Designing a minibinder for a halobacterial Hsp20 protein

How can a helical protein grip beta strands on which nonpolar side chains lie among acidic ones? Covering the nonpolar patches displaces water favorably, but burying a carboxylate without a partner is costly. That is the problem posed by this target, an Hsp20/alpha crystallin family protein from Halobacteria.

Target sequence: METPPELEAAASEREEITITKREYDDEQIIAVDFGPVVGEVELDVVDDTAIVVAGDRQLEFDVPPDADDVTVNDGILTIKN

Starting binder sequence: SRKETGFNIAKQIVALYKAQNGDNLDEKDFEKFVEQTLDGHIKASGLTFSDKQVRIAVKLAKILFRKLKRHQ

Folding the sequences together gives this model.
């Protein structure tokens, strides 16, 4: 599973955004921490496009075709296959 | 970019709705307001949005509206 390039670009441009990728026997997990944000981090999906609103910013990325789950919990975006 | 423009349009629509309605914030009424005003905002931007880009802008507006209600 490839990390969406929009998330990599955001982390490259903004110091507070951290991407962690973990690989296990049968699955990969990509976790994105957006750092301190005002309010909740919100996620919605339109067709195959994920929309994240964090503070006064938004980010859009294509959900990886092999992803089984895309969620936000406690301000952390998780993409799992 | 078109992504940034869509988000700014969503912010403008929420701000306009709040200005017209004060603290009387109803989500179904807001949805109708978006339907009535979104095309005008897109035209004013000078950009052409695909059907998917329009749906994304609507979802962004709804997200921003719900955040406004929670923090009011």
């Amino acid at each position: 599973m490839e990390t969406p390039p929009e998330l990599e670009a955001a982390a490259s441009e903004r110091e507070e955004i951290t991407i962690t990728k973990r690989e296990y026997d049968d699955e990969q997990i990509i976790a994105v921490d957006f750092g301190p944000v005002v309010g909740e981090v919100e996620l919605d999906v339109v067709d195959d496009t994920a929309i994240v609103v964090a503070g006064d910013r938004q980010l859009e990325f294509d959900v990886p075709p092999d992803a089984d789950d895309v969620t936000v919990n406690d301000g952390i975006l998780t993409i799992k296959n | 970019s078109r992504k940034e423009t869509g988000f700014n349009i969503a912010k403008q629509i929420v701000a306009l709705y709040k200005a017209q309605n004060g603290d009387n914030l109803d989500e179904k009424d807001f949805e109708k307001f978006v339907e009535q005003t979104l095309d005008g905002h897109i035209k004013a931007s000078g950009l052409t949005f695909s059907d998917k880009q329009v749906r994304i802008a609507v979802k962004l507006a709804k997200i921003l509206f719900r955040k406004l209600k929670r923090h009011q």

The 72-residue binder meets the target with its first and third helices, and it serves as the initial working design. All structures and binding changes are computational predictions, not measurements.

1. Is binding better after changing the binder's lysine 3 to serine and leucine 60 to tyrosine, or not? Prediction: Far better. In helix 1, Ser3 gives up lysine's salt bridge to target Glu6 and hydrogen-bonds to target Gln58 and Glu60. In helix 3, Leu60 touches only target Ile51, whereas Tyr60 also reaches Val53, Gln58 and Glu60, hydrogen-bonding to the last. A ring tipped with a hydroxyl plausibly suits this mixed surface, though the substitutions share the credit. This mutant becomes the working design.

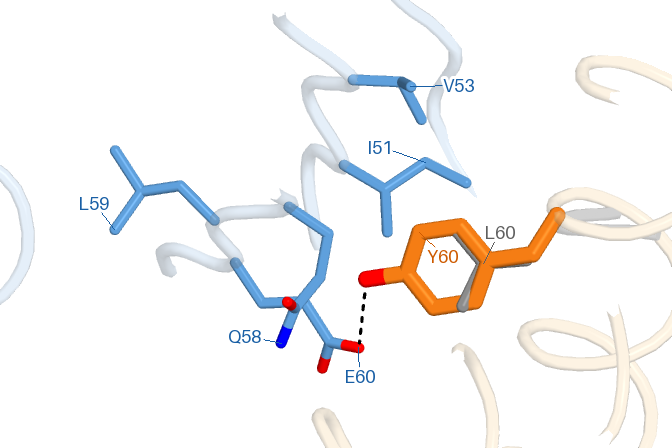
Leucine 60 to tyrosine, with the old side chain gray, the new one orange, and target Ile51, Val53, Gln58 and Glu60 blue. Only one of the repeated predictions is pictured each time, with dashes for its possible hydrogen bonds; the text follows the consensus of the predictions, so the two can differ.

2. How does phenylalanine 7 to tyrosine, with tyrosine 60 to leucine, look for binding? Prediction: Poor; binding deteriorates sharply. The mutant cannot be placed reliably on the target. Binder Phe7 normally rests against target Val53, Asp56, Arg57 and Gln58, so both rings covering Val53 and Gln58 are altered at once.

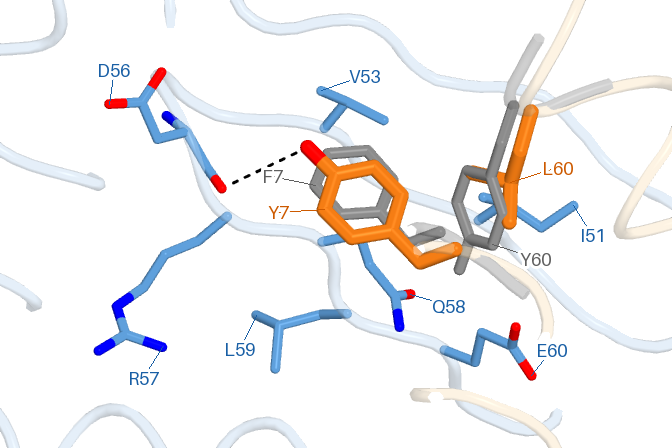
Phenylalanine 7 to tyrosine and tyrosine 60 to leucine, near target Ile51, Val53 and Gln58.

3. Does changing glutamate 4 to asparagine and isoleucine 63 to asparagine hurt binding? Prediction: Yes, badly. No dependable complex emerges. Binder Glu4 only grazes target Gln58, while Ile63 lies against target Glu42 and Val53. Losing that nonpolar cover seems the likelier cause, although the two effects are not separated.

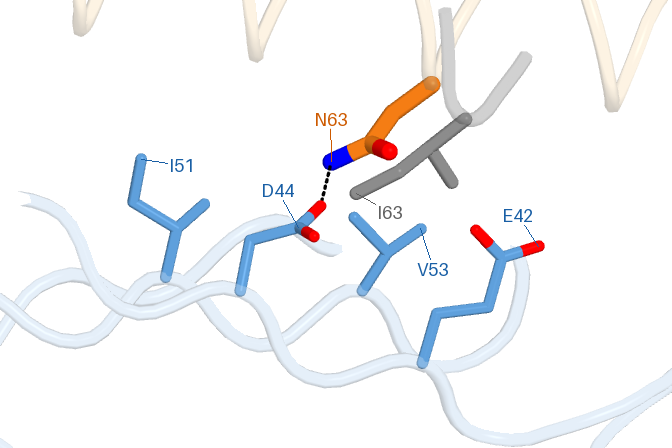
Isoleucine 63 to asparagine, with target Glu42, Asp44, Ile51 and Val53.

4. With phenylalanine 7 to serine and lysine 59 to arginine, does the mutant bind more tightly than the working design? Prediction: No; binding is much weaker. Its position on the target is uncertain. Arginine keeps the charge that Lys59 pairs with target Asp44, whereas serine removes the whole Phe7 ring, making it the more plausible culprit.

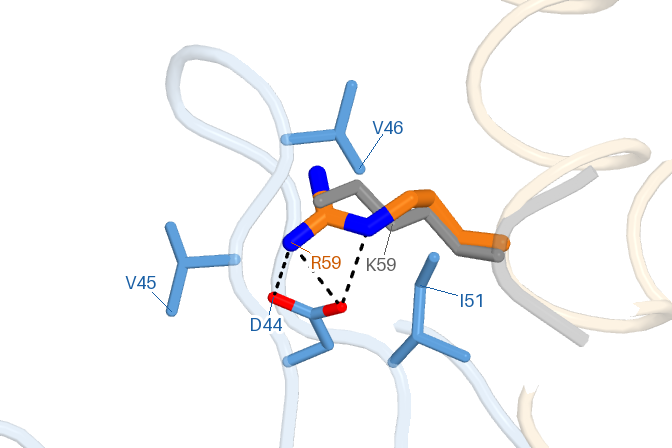
Lysine 59 to arginine, beside target Asp44, Val45, Val46 and Ile51.

5. Is binding better after lysine 67 to methionine? Prediction: Better, yes. Lys67 hydrogen-bonds to the backbone of target Glu40; Met67 instead settles against target Glu40, Glu42 and Val53. Binder Arg70 gains a salt bridge to Glu40, though Ile56 leaves target Thr49. The flexible, uncharged chain probably extends the nonpolar cover over Val53. Met67 joins the working design.

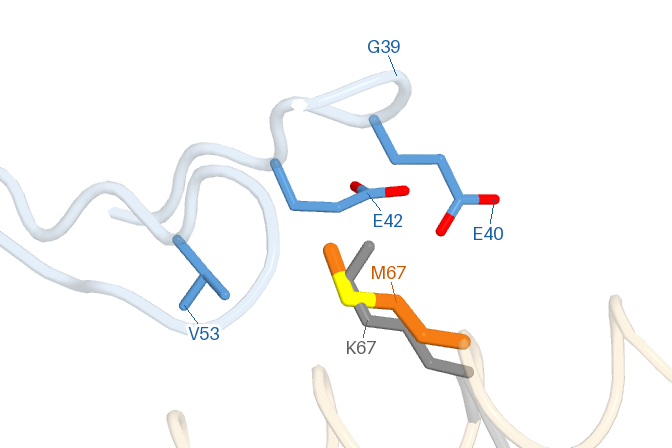
Lysine 67 to methionine, with target Glu40, Glu42 and Val53.

6. How do serine 3 to threonine and isoleucine 63 to tryptophan look for binding? Prediction: Very poor. The model finds no convincing arrangement. Tryptophan may be too bulky for the space against target Glu42 and Val53, and threonine may disturb the hydrogen bonds to target Gln58 and Glu60.

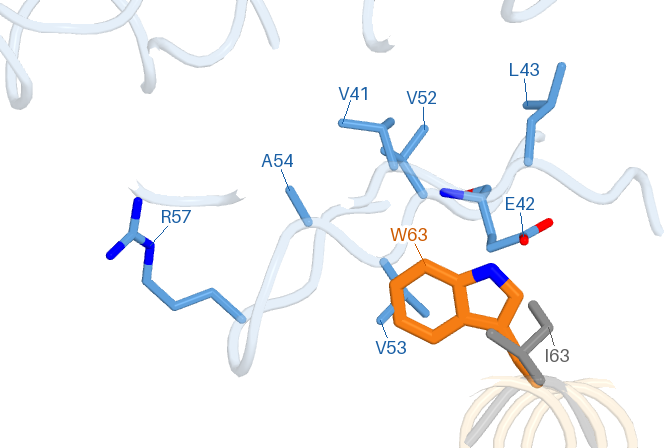
Isoleucine 63 to tryptophan, laid onto the earlier design's pose, near target Glu42, Val53 and Arg57.

7. Does lysine 52 to arginine hurt binding? Prediction: Yes, severely. Either side chain hydrogen-bonds to target Thr49, so the local contact does not explain the drop. Elsewhere, binder Ser3, Arg55 and Ile56 lose packing against target Glu60, Val46 and Ile51, respectively, which may mean that the larger group shifts the binder.

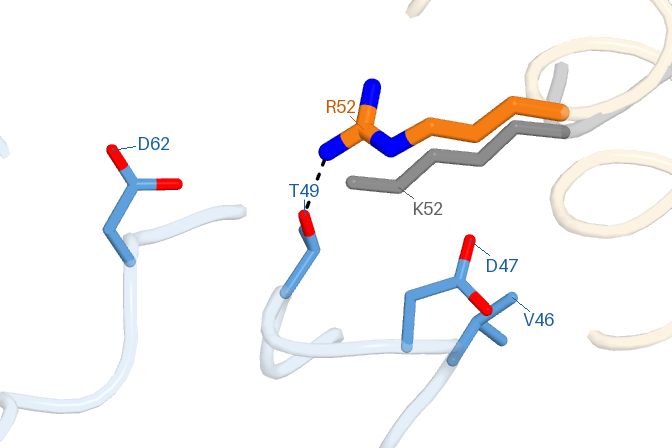
Lysine 52 to arginine, beside target Val46, Asp47 and Thr49.

8. Does the tyrosine 60 to isoleucine mutant bind more tightly than the working design? Prediction: No; binding is far weaker. Ile60 keeps only target Ile51, forfeiting Val53 and the hydrogen bonds to Gln58 and Glu60. Binder Ser3 also loses hydrogen bonds to that pair, and Phe7 leaves target Val53, suggesting that tyrosine helps seat helix 1.

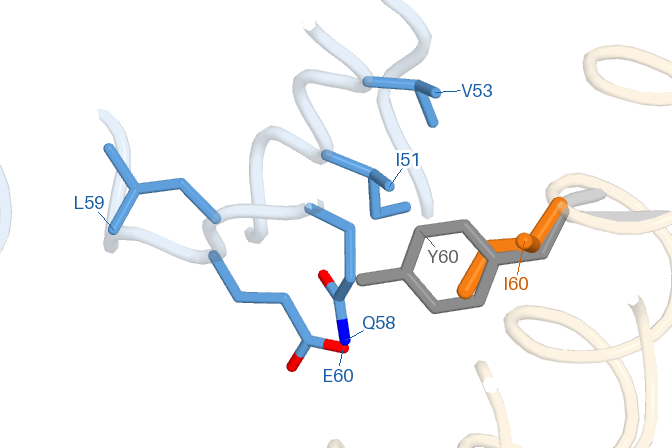
Tyrosine 60 to isoleucine, with target Ile51, Val53, Gln58 and Glu60.

9. Is binding better after serine 3 to threonine alone, or not? Prediction: It is worse. Thr3 still touches target Glu60, but serine's hydrogen bonds to Gln58 and Glu60 disappear. Binder Ile56 also loses target Glu60, while Lys52 picks up target Val46. Since the hydroxyl remains, the extra methyl group presumably spoils its alignment.

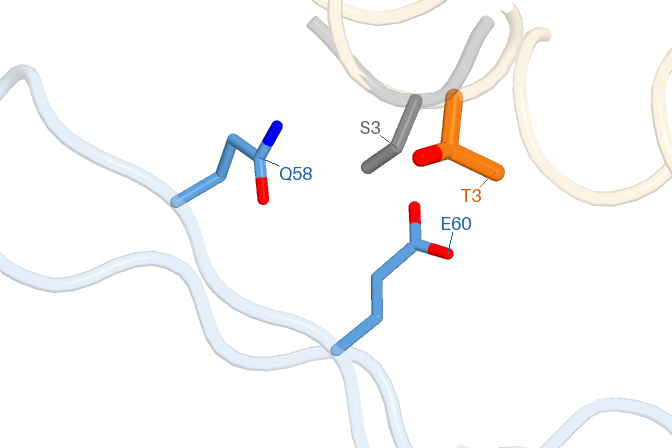
Serine 3 to threonine, beside target Gln58 and Glu60.

10. How does isoleucine 63 to leucine, with arginine 70 to valine, look for binding? Prediction: Poor; binding falls steeply. Leu63 retains target Glu42 and Val53 and adds Ile51, but Val70 cannot replace arginine's salt bridges to target Glu40 and Glu42. Leaving those acids unpaired is a likely cost, though leucine's shape may contribute.

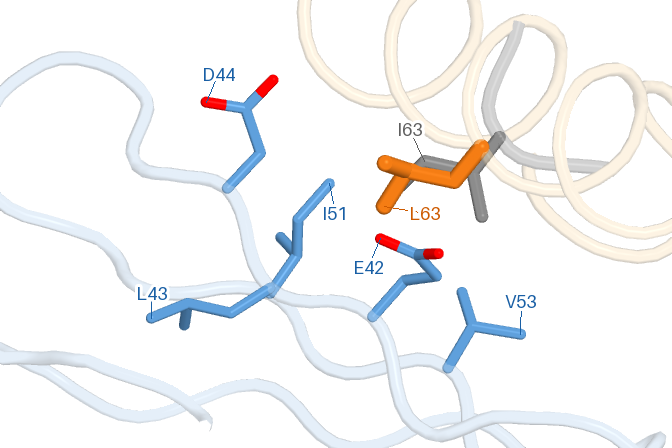
Isoleucine 63 to leucine, with target Glu42, Ile51 and Val53.

11. Do glutamate 4 to asparagine and phenylalanine 7 to tyrosine hurt binding? Prediction: Yes, they do. Position 4 only brushes target Gln58 either way. Tyr7 keeps Gln58 but loses target Val53, Asp56 and Arg57, and binder Ser3 loses a hydrogen bond to Gln58. The added hydroxyl may displace the ring, although an effect of Asn4 cannot be excluded.

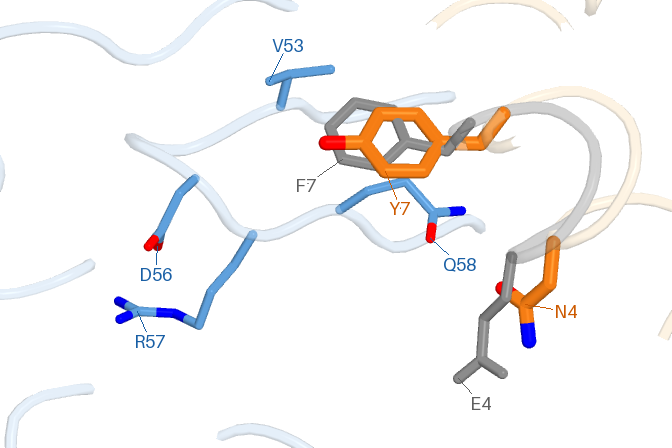
Phenylalanine 7 to tyrosine and glutamate 4 to asparagine, near target Val53, Asp56, Arg57 and Gln58.

12. With lysine 52 to methionine and isoleucine 63 to valine, is binding tighter than in the working design? Prediction: No; it is much weaker. Met52 trades the hydrogen bond to target Thr49 for contact with Val46 and Asp47. Val63 still meets target Glu42 and Val53, but with one carbon fewer. The missing bond and a looser fit could both matter.

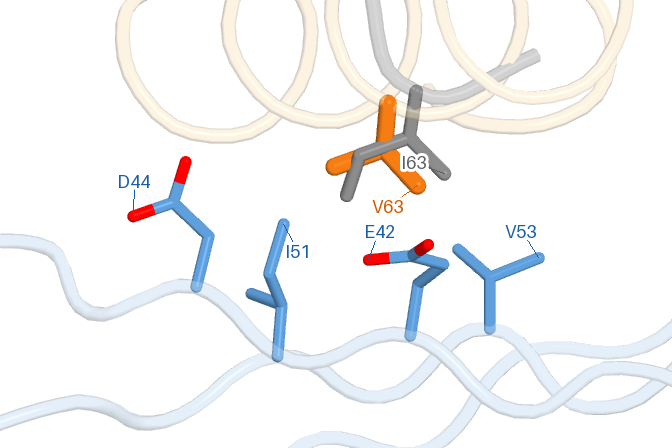
Isoleucine 63 to valine, with target Glu42, Asp44, Ile51 and Val53.

13. Is binding better after lysine 52 to glutamine and isoleucine 63 to methionine? Prediction: No, far worse. Gln52 loses the hydrogen bond to target Thr49 and hardly reaches the surface. Met63 spreads beyond target Glu42 and Val53 to Leu43, Asp44 and Ile51. Either this broader contact fails to offset the loss of lysine, or it is itself a poor fit.

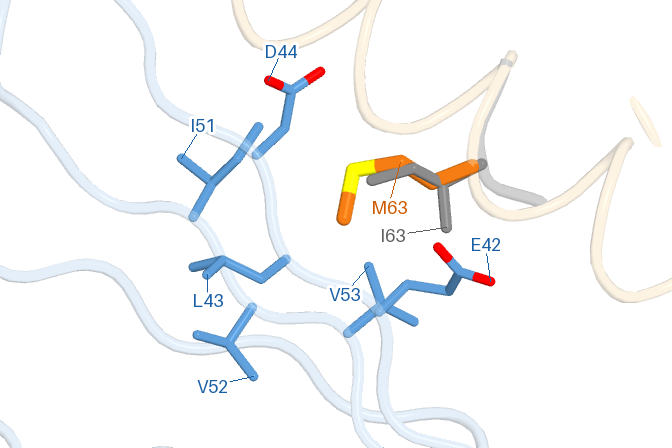
Isoleucine 63 to methionine, among target Glu42, Leu43, Asp44, Ile51 and Val53.

14. How do arginine 55 to tyrosine and methionine 67 to histidine look for binding? Prediction: Poor; binding deteriorates greatly. Tyr55 stays against target Val46 but lacks the salt bridge to Asp47. His67 merely skims target Glu40 and Glu42 and loses Val53. A charge pair and a nonpolar contact vanish together, so either could be responsible.

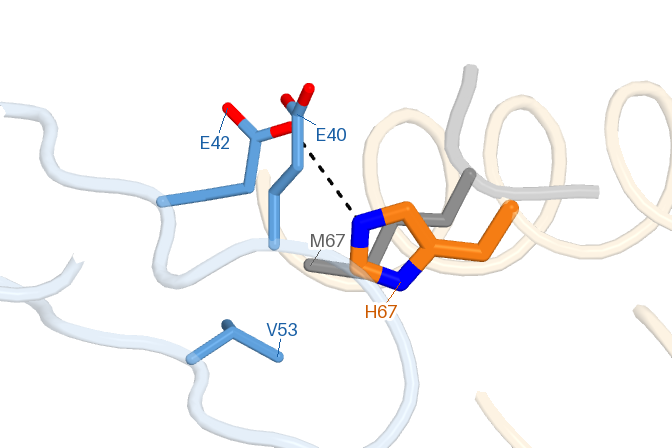
Methionine 67 to histidine, with target Glu40, Glu42 and Val53.

15. Does changing isoleucine 56 to valine and lysine 59 to asparagine hurt binding? Prediction: Yes, a great deal. Both shorter side chains retain only target Val46. Val56 loses target Ile51 and Glu60, and Asn59 loses the salt bridge to target Asp44. This stretch of helix 3 appears to need reach, charge or both.

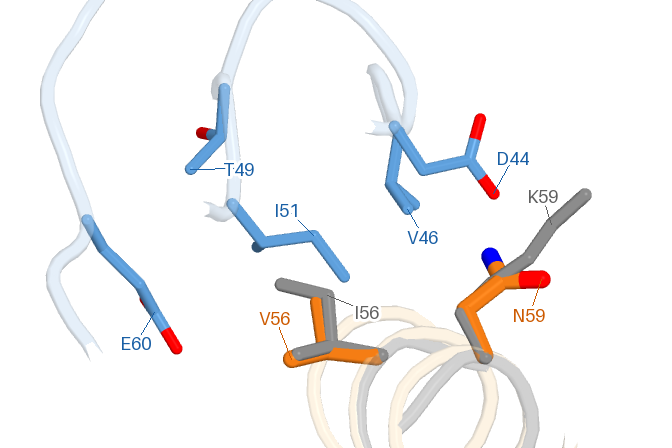
Isoleucine 56 to valine and lysine 59 to asparagine, near target Asp44, Val46, Ile51 and Glu60.

16. Does a mutant with arginine 55 to tryptophan and tyrosine 60 to threonine bind more tightly than the working design? Prediction: No; far more weakly. Its bound structure is too uncertain to read. Tryptophan cannot form the salt bridge to target Asp47, and threonine is probably too short to span target Ile51, Val53, Gln58 and Glu60.

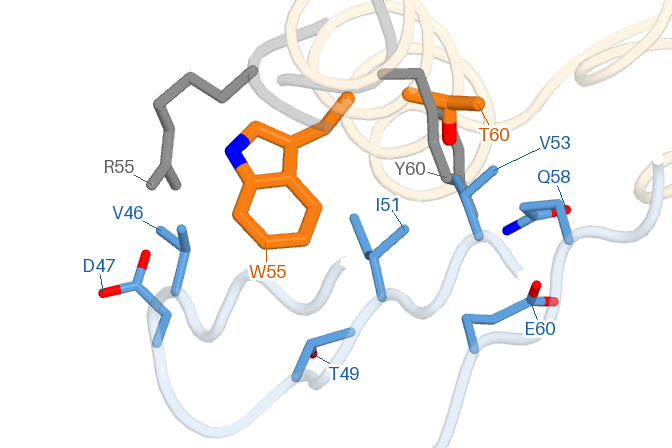
Tyrosine 60 to threonine and arginine 55 to tryptophan, near target Asp47, Ile51, Gln58 and Glu60.

17. Is binding better after phenylalanine 7 to histidine and arginine 55 to tyrosine, or not? Prediction: Much worse. Without a trustworthy placement, the reason is conjecture: histidine offers target Val53 a smaller, more polar ring, and tyrosine offers target Asp47 no countercharge.

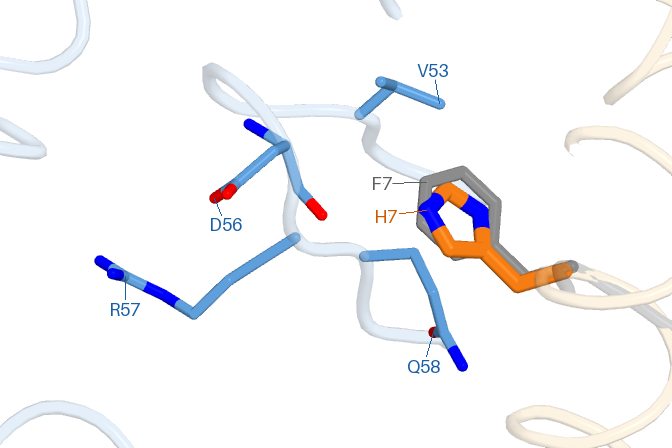
Phenylalanine 7 to histidine, superimposed on the earlier design's pose, with target Val53, Asp56, Arg57 and Gln58.

18. How does tyrosine 60 to leucine alone look for binding? Prediction: Poor; binding deteriorates. Leu60 contacts only target Ile51, without tyrosine's wider coverage or its hydrogen bonds to target Gln58 and Glu60. This reversal isolates a contribution from Tyr60. The penalty is smaller than with isoleucine, perhaps because binder Ser3 keeps its hydrogen bonds here.

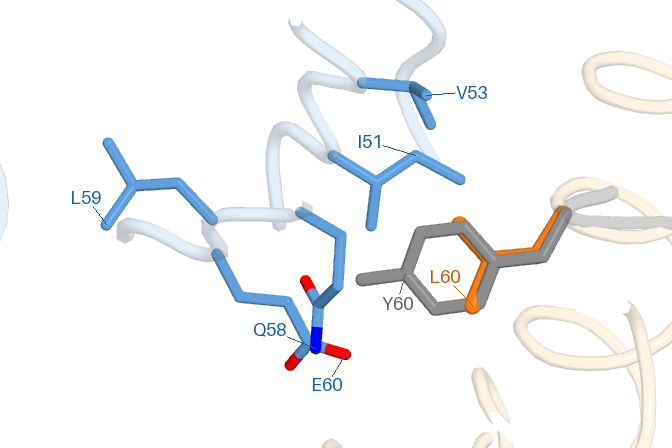
Tyrosine 60 to leucine, with target Ile51, Val53, Gln58 and Glu60.

19. Do lysine 11 to asparagine and lysine 59 to arginine hurt binding? Prediction: No, they help. Lys11 scarcely meets target Asp56, and Asn11 makes no lasting contact. Arg59 preserves the packing on target Asp44 and Val46 and the salt bridge to Asp44, adding a hydrogen bond to the backbone of target Val45. Binder Ile63 gains target Ile51, while Ile56 exchanges target Glu60 for Thr49. Arginine's extra hydrogen-bond donors could explain the gain, but Asn11 may contribute. Both substitutions are kept.

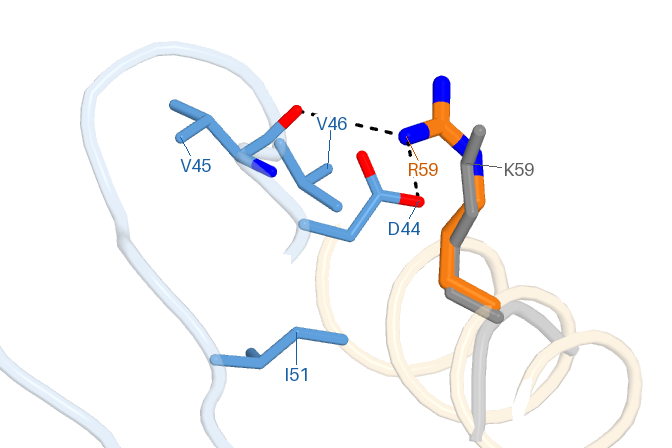
Lysine 59 to arginine, beside target Asp44, Val45, Val46 and Ile51.

Mutant 19 is the best design overall and is predicted to bind far better than the start. It carries Ser3, Asn11, Arg59, Tyr60 and Met67, and its interface is modelled with confidence.

Final binder sequence: SRSETGFNIANQIVALYKAQNGDNLDEKDFEKFVEQTLDGHIKASGLTFSDKQVRIAVRYAKILFRMLKRHQ

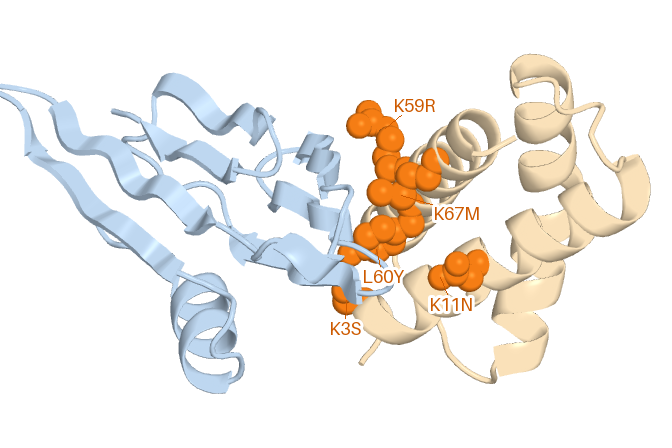
The whole final complex, with the target pale blue, the binder pale orange, and side chains that differ from the start as orange spheres.

The predictions favor a closely fitted nonpolar center. Binder Ile56, Tyr60, Ile63 and Met67 on helix 3, with Phe7 on helix 1, together cover target Val46, Ile51 and Val53. Single substitutions support tyrosine at position 60 and a small serine at 3, both hydrogen-bonding to target Gln58 and Glu60, as well as methionine over lysine at 67.

Around that center, they favor long, positively charged side chains: binder Arg55 for target Asp47, Arg59 for target Asp44 and the Val45 backbone, and Arg70 for target Glu40 and Glu42. This evidence comes from paired substitutions and is less certain. At binder position 52, beside target Thr49, lysine is strongly preferred to arginine.

The predictions argue against removing the binder's Tyr60 ring, branching position 3, or stripping those charges. Every mutant that replaces Phe7, Ile56 or Ile63 also fares worse, though always alongside a second substitution. On this surface, neither a chemically similar replacement nor a broader set of contacts guarantees better predicted binding.